Biochemist: What are the two chains, and how does the starting design sit?

Structural biologist: The target is Stellate protein CG33236/CG33240/CG33244/CG33245 from Endopterygota, possibly just one domain of it, and the binder is a 72-residue minibinder. Every structure and binding effect here is computed rather than measured, and may be mistaken.

Biochemist: The target reads: MSSSQNNNSSWIDWFLGIKGNQFLCRVPTDYVQDTFNQMGLEYFSEILDVILKPVIDSSSGLLYGDEKKWYGMIHARYIRSERGLIAMHRKYLRGDFGSCPNISCDRQNTLPVGLSAVWGKSTVKIHCPRCKSNFHPKSDTQLDGAMFGPSFPDIFFSMLPNLTSPLDDPRT

The starting binder reads: MREKAIKKLMKLLHISREQAEKLADLLMEIDKAEGLSEEEIKEIKKELFKIMKEFPIIVYGTAKVLIKIVLN

A model of the two together, with the target as the first chain:
Amino acid sequence: MSSSQNNNSSWIDWFLGIKGNQFLCRVPTDYVQDTFNQMGLEYFSEILDVILKPVIDSSSGLLYGDEKKWYGMIHARYIRSERGLIAMHRKYLRGDFGSCPNISCDRQNTLPVGLSAVWGKSTVKIHCPRCKSNFHPKSDTQLDGAMFGPSFPDIFFSMLPNLTSPLDDPRT
Amino acid sequence: MREKAIKKLMKLLHISREQAEKLADLLMEIDKAEGLSEEEIKEIKKELFKIMKEFPIIVYGTAKVLIKIVLN
Repeated sequence: MSSSQNNNSSWIDWFLGIKGNQFLCRVPTDYVQDTFNQMGLEYFSEILDVILKPVIDSSSGLLYGDEKKWYGMIHARYIRSERGLIAMHRKYLRGDFGSCPNISCDRQNTLPVGLSAVWGKSTVKIHCPRCKSNFHPKSDTQLDGAMFGPSFPDIFFSMLPNLTSPLDDPRT
Repeated sequence: MREKAIKKLMKLLHISREQAEKLADLLMEIDKAEGLSEEEIKEIKKELFKIMKEFPIIVYGTAKVLIKIVLN
């Protein structure tokens, strides 16, 4: 295995490479830097140097979860944007979020959902569009549900016709 | 259009009718915006932020998507 992936060098690249984090998509640098997308996240401007720059100073990675929380909050916003919905749609088609455990749903691909928008309340769940139920994921992911939030699957499926061509039917 | 948007927002975001009315009116204002200065955009963002105590902070980043879902 090539070790060159270990030197792609931003905190985001490192974070997304952790086993168990595959439900997350990459938030683009220009989205993070847009002040509209940062609004209401007061202290996150101090964290931007850690998140967006190469990992040069090891002390930068020692904010004890502030980076994770900040990334999670901006991630929840991003996946509701048109660009983020496109990115999550690709992950959905690949089956990245697992399938419905209900036998009658015939292994329907699921989406991540948070039961609360508030950080620290619960871990991420998977939502089945066929039975409309939420389940614990089978994977060992322990991501905070606030990284996805409670309305994400509804927004995703409402936008789905705008994200697909006739050749890319998302429900079959 | 306004009533349909309110009902969609209530269902989509699990919010009260009063909250959905405020959000629908703001989204319609944003949708009408054309050629707004950076200052005018900042004022609209401040108004959205004032409503945010009633809405999850994640609603803030989704205004253009919500416009497509509920005002189309």

Structural biologist: Binder helix 4 makes most of the contacts. Its V65 nestles among target S81, E82, L85 and M159, its I69 lies against I155, S158 and M159, and its K68 leans on M159 while forming a salt bridge with E82. Binder I58 and T62 meet target R80, Y60 reaches F36 and M39, and K45 also touches F36. From helix 1, binder L12 rests on target D154 and I155.

Biochemist: What is the verdict on L13P/G61R?

Structural biologist: Predicted to be detrimental. Binder L13 has no regular partner, G61 only grazes target Y31 and R77, and the variant cannot be placed reliably. Proline may disturb helix 1, or a bulky arginine may crowd and repel target R77, but the two effects cannot be separated. The start remains the incumbent, our best design so far.

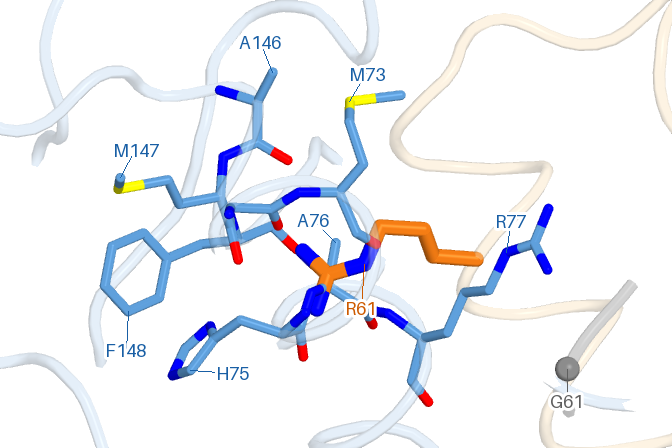
G61R laid onto the earlier pose near target M73, A76 and R77, with the old side chain gray, the new one orange and target residues blue. Here and below, any dashes link polar atoms that lie close in one sampled model; a bond that most other predictions lack is treated as absent in the text.

Biochemist: Could L12F give the binder a tighter hold?

Structural biologist: No, the predicted hold is looser, so leucine stays. It lies against target D154 and I155, whereas the phenylalanine version has no dependable docking. A rigid ring may fit this spot poorly, even though it is also hydrophobic.

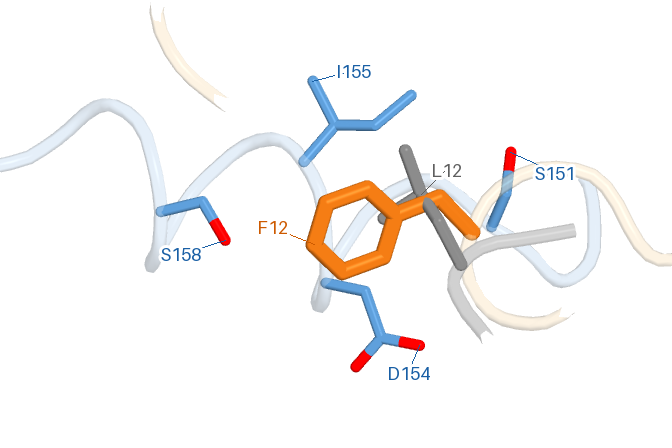
L12F beside target S151, D154, I155 and S158.

Biochemist: Suppose I claim that K45R/F49M/P56I/V65I and the incumbent bind about equally. True or false?

Structural biologist: False; the variant is predicted to bind worse and is dropped. In the incumbent, K45 touches target F36, F49 brushes G40, P56 has no steady partner and V65 sits in its pocket. The variant's position is uncertain. Isoleucine might overfill that pocket, but any of the four mutations could be responsible.

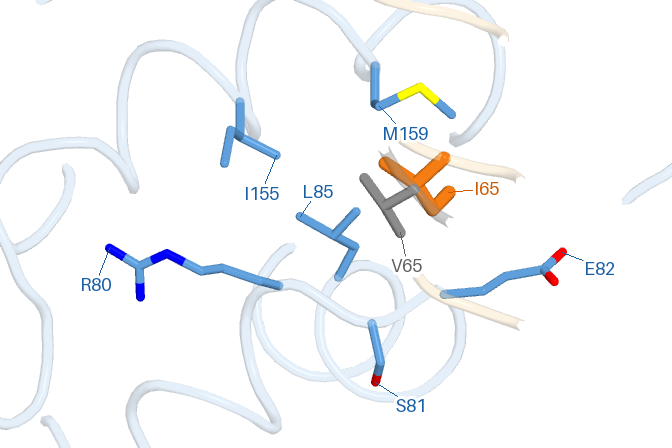
V65I among target S81, E82, L85 and M159.

Biochemist: Before I put V59T on the order sheet, does it hurt binding?

Structural biologist: No, it is predicted to help, and it becomes the incumbent. Valine in this binder loop makes no lasting contact, while threonine settles against target F36 and R77. It keeps the branched shape but swaps a methyl for a hydroxyl, which plausibly suits a site shared by an aromatic ring and a charged side chain.

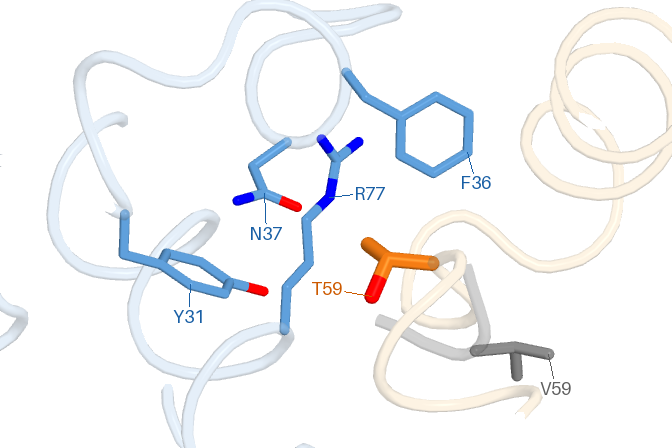
V59T, with the old binder laid onto the new pose, near target Y31, F36, N37 and R77.

Biochemist: And the verdict on T62D?

Structural biologist: Detrimental in the prediction, so T62 stays. Aspartate keeps threonine's contact with target R80 and adds a salt bridge to it, plus a hydrogen bond to the S81 backbone. The backbones of binder L12 and I57 gain hydrogen bonds to target S151 and R80, and binder T59 reaches N37. However, binder P56 loses its backbone hydrogen bond to target R77, and the I57 side chain comes away from R80. Those losses, or the cost of stripping water from a carboxylate, may outweigh the gains.

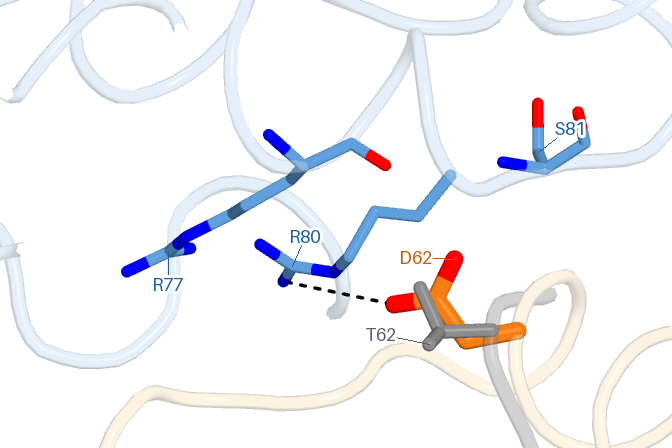
T62D next to target R77, R80 and S81.

Biochemist: Might L12S tighten the grip?

Structural biologist: No, the modelled grip loosens, and we keep L12. Serine only skims target S151 and D154, giving up leucine's contact with I155. Since phenylalanine also fares worse, the position seems to favor a medium-sized aliphatic side chain.

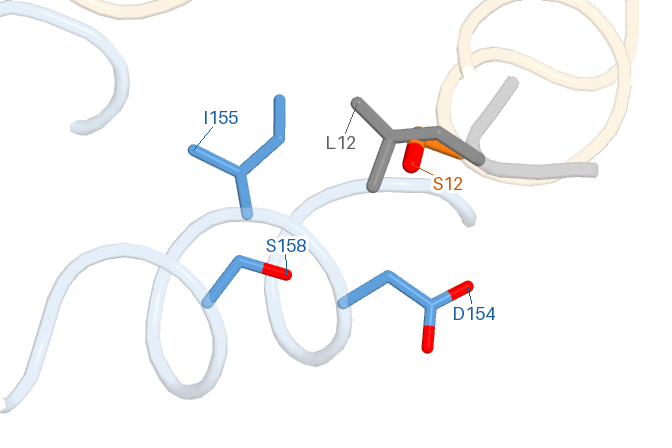
L12S facing target D154, I155 and S158.

Biochemist: True or false: T59Q binds about as well as the incumbent?

Structural biologist: False; its predicted binding is weaker, so T59 stays. Both side chains touch target F36 and R77, and the contacts do not explain the difference. With valine and glutamine both behind threonine, I infer that being compact and being polar matter together.

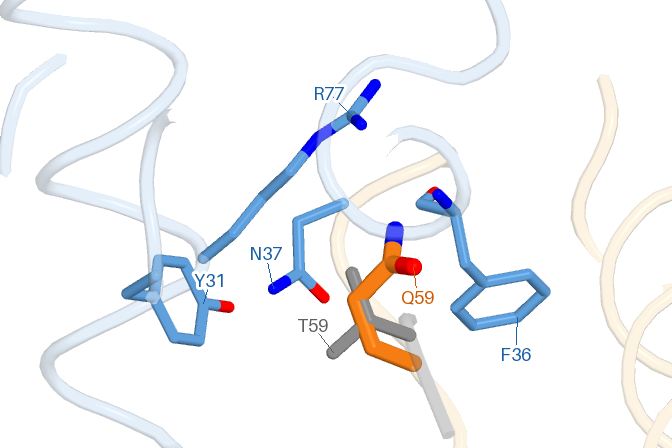
T59Q near target Y31, F36, N37 and R77.

Biochemist: If I order M52K, does binding suffer?

Structural biologist: Yes, it is predicted to suffer badly, and the incumbent stands. Binder M52, in helix 3, lies against target F36, and with lysine no trustworthy binding arrangement emerges. Replacing a nonpolar side chain with a charged one probably spoils the hydrophobic cover over that ring.

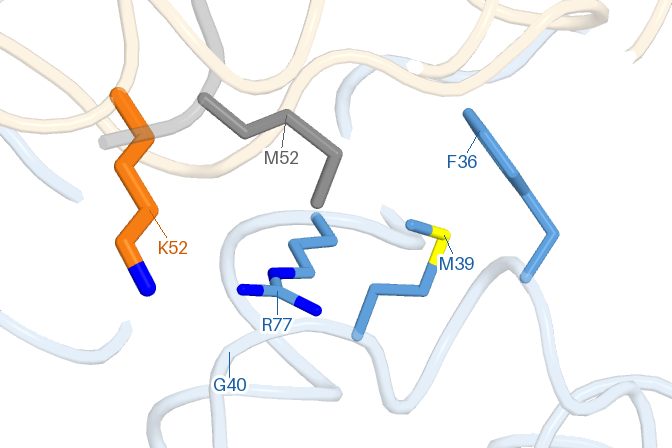
M52K laid onto the earlier pose, by target F36, M39, G40 and R77.

Biochemist: What is your verdict on K45R/L48N/M52S/K68L?

Structural biologist: Strongly detrimental by prediction, so it is set aside. Binder K45, L48 and M52 all surround target F36, while K68 pairs with E82 and touches M159. The variant cannot be docked with any certainty. It makes two hydrophobic residues polar and removes the charge behind a salt bridge, so there are several plausible causes and none is isolated.

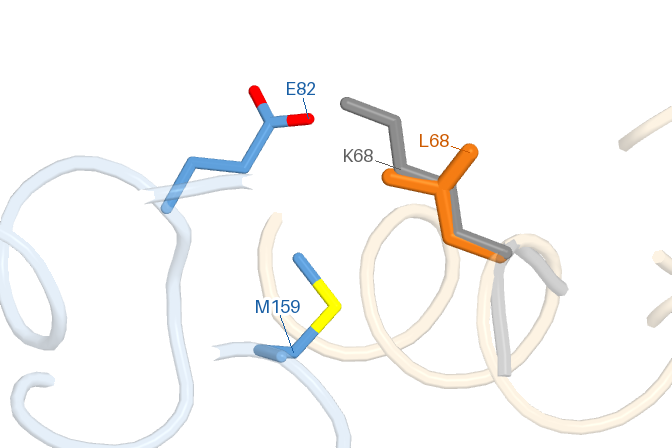
K68L beside target E82 and M159.

Biochemist: Could H14F/I57N make the binder hold on more tightly?

Structural biologist: Yes, a tighter hold is predicted, and this is the new incumbent. Binder H14 only grazes target D154, whereas F14 rests on P150, a common pairing of aromatic and proline rings. N57 keeps isoleucine's contacts with target A76 and R80 and adds R77, and its amide may suit those arginine neighbors. Binder T62 also gains a hydrogen bond to the target R80 backbone. This design alone cannot divide the credit.

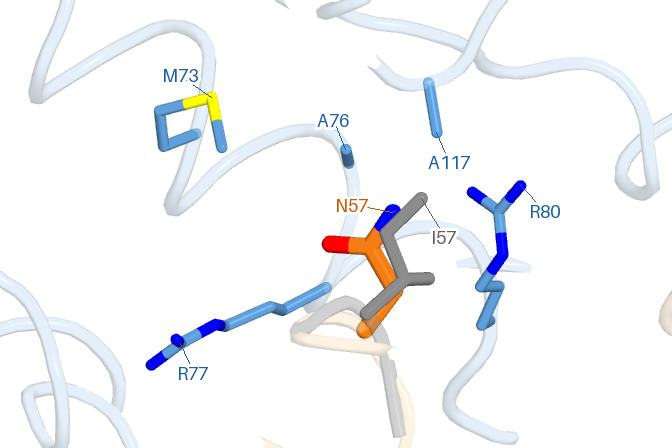
I57N among target M73, A76, R77 and R80.

Biochemist: I claim N72Q and the incumbent bind about equally. Is that true?

Structural biologist: True, as far as the prediction goes. Neither amide at the binder's C-terminus engages the target consistently, so an extra methylene has little to change. We keep N72.

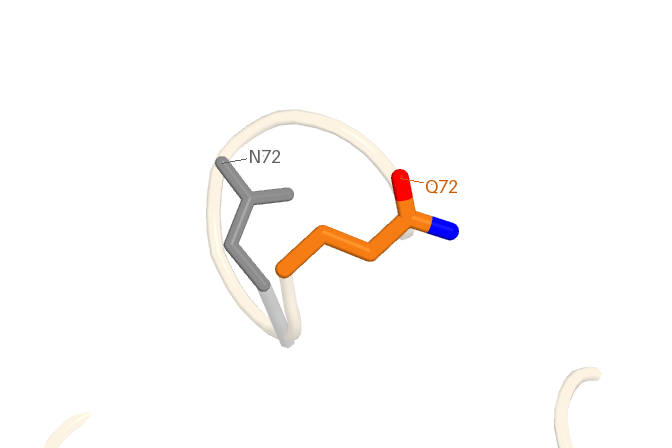
N72Q, with no target residue close enough to draw.

Biochemist: Before E40D/F49K/K50E/F55L goes on an order, does it harm binding?

Structural biologist: No, predicted binding improves, and all four mutations pass into the incumbent. Binder F49 touches target M39, while K49 reaches both M39 and F36, perhaps using its long hydrocarbon stem. Binder M52 gains M39 too, although N57 lets go of target A76. Binder positions 40, 50 and 55 have no steady partner before or after. K49 is the tempting explanation, but the others could act through the binder's shape or charge.

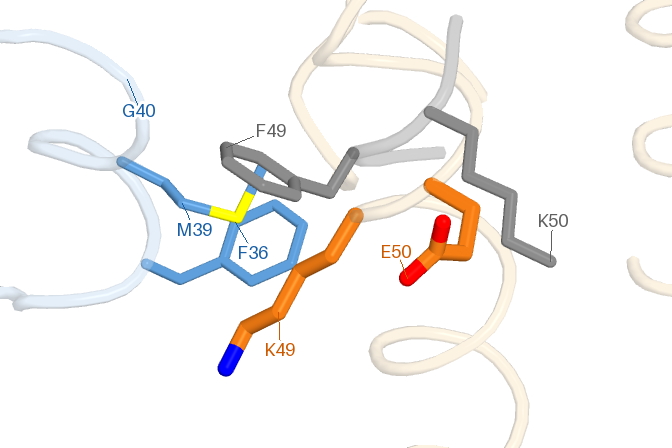
F49K and K50E near target F36, M39 and G40.

Biochemist: How do you judge L13I/L48F/K49Q/V65A?

Structural biologist: Predicted to be very detrimental, so none of it is kept. Binder I13 makes fuller contact with target S151 and I155 than leucine does, F48 still meets F36, and N57 picks up R80. But Q49 loses target F36, retaining just M39, and A65 keeps M159 while losing S81, E82 and L85. I suspect the underfilled pocket at binder position 65, though that mutation never appears alone.

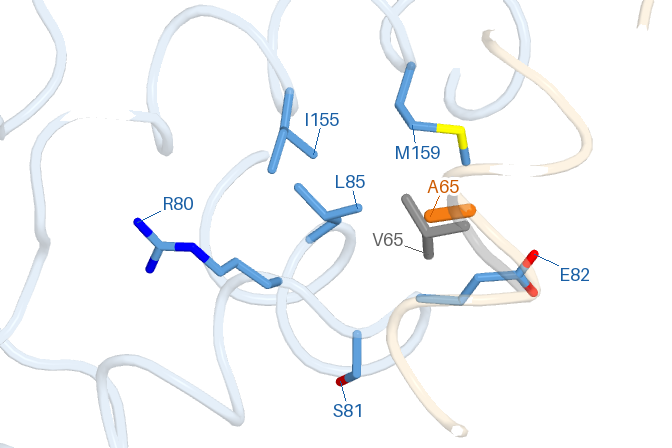
V65A facing target S81, E82, L85 and M159.

Biochemist: On this newer incumbent, could N72Q strengthen the hold?

Structural biologist: No, the expected hold stays similar. Again neither asparagine nor glutamine finds a lasting partner on the target, and N72 remains.

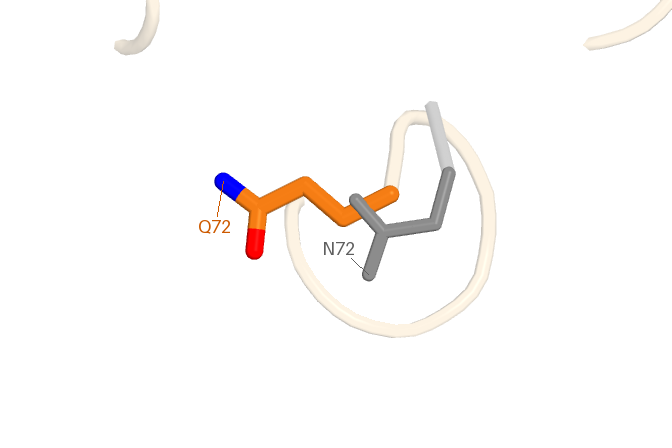
N72Q, with no target residue within drawing range.

Biochemist: True or false: F14S binds about as well as the incumbent?

Structural biologist: True; the two are predicted to be about equal, and F14 is retained. Serine gives up the contact with target P150 and makes no steady replacement, so that contact appears dispensable. This hints that I57N supplies the gain in H14F/I57N, although serine is not the original histidine and the background has changed.

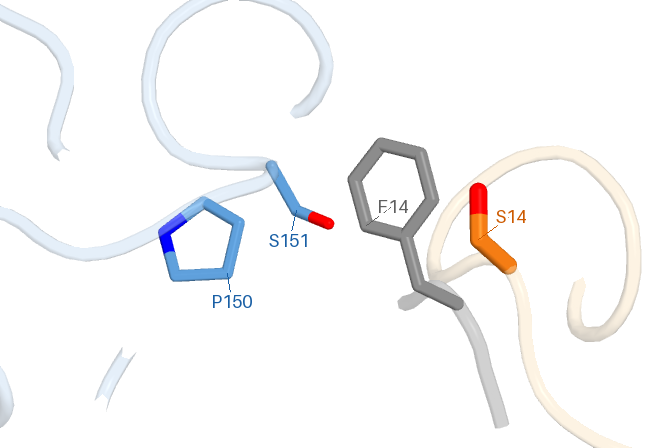
F14S beside target P150 and S151.

Biochemist: Which design comes out best overall?

Structural biologist: The one carrying H14F/E40D/F49K/K50E/F55L/I57N/V59T. It is predicted to bind far better than the start, with a confidently modelled interface.

Its sequence is: MREKAIKKLMKLLFISREQAEKLADLLMEIDKAEGLSEEDIKEIKKELKEIMKELPNITYGTAKVLIKIVLN

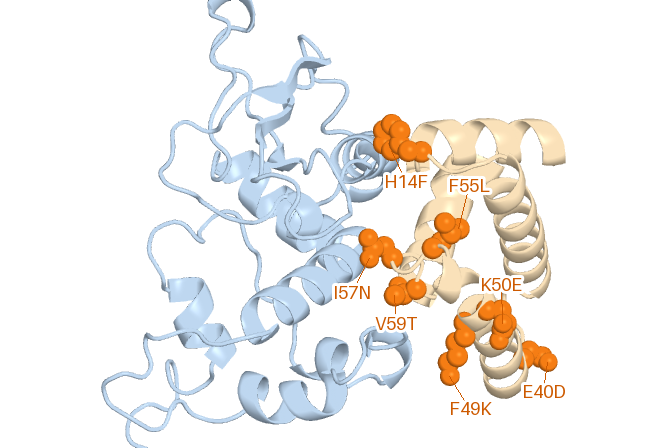
The whole final complex, with the target pale blue, the binder pale orange and side chains that differ from the start as orange spheres.

Biochemist: So what does this target want from a binder?

Structural biologist: The predictions favor covering target F36 and M39 with hydrocarbon from binder helix 3: L48, M52 and probably the stems of K45 and K49. Around target R77 and R80, they favor compact, neutral polar residues, namely binder T59, T62 and probably N57, alongside a backbone hydrogen bond from P56. In helix 4, the favored design keeps aliphatic V65 and I69 against the target surface formed by L85, I155 and M159, with K68 paired to E82, though none of these binder residues is varied alone. Binder L12 supplies a medium-sized aliphatic contact to target I155, while positions 14 and 72 look tolerant.

The predictions argue most strongly against lysine at binder position 52. They also disfavor a ring or a small polar residue at 12, a longer amide at 59, and aspartate at 62, even though it makes a salt bridge.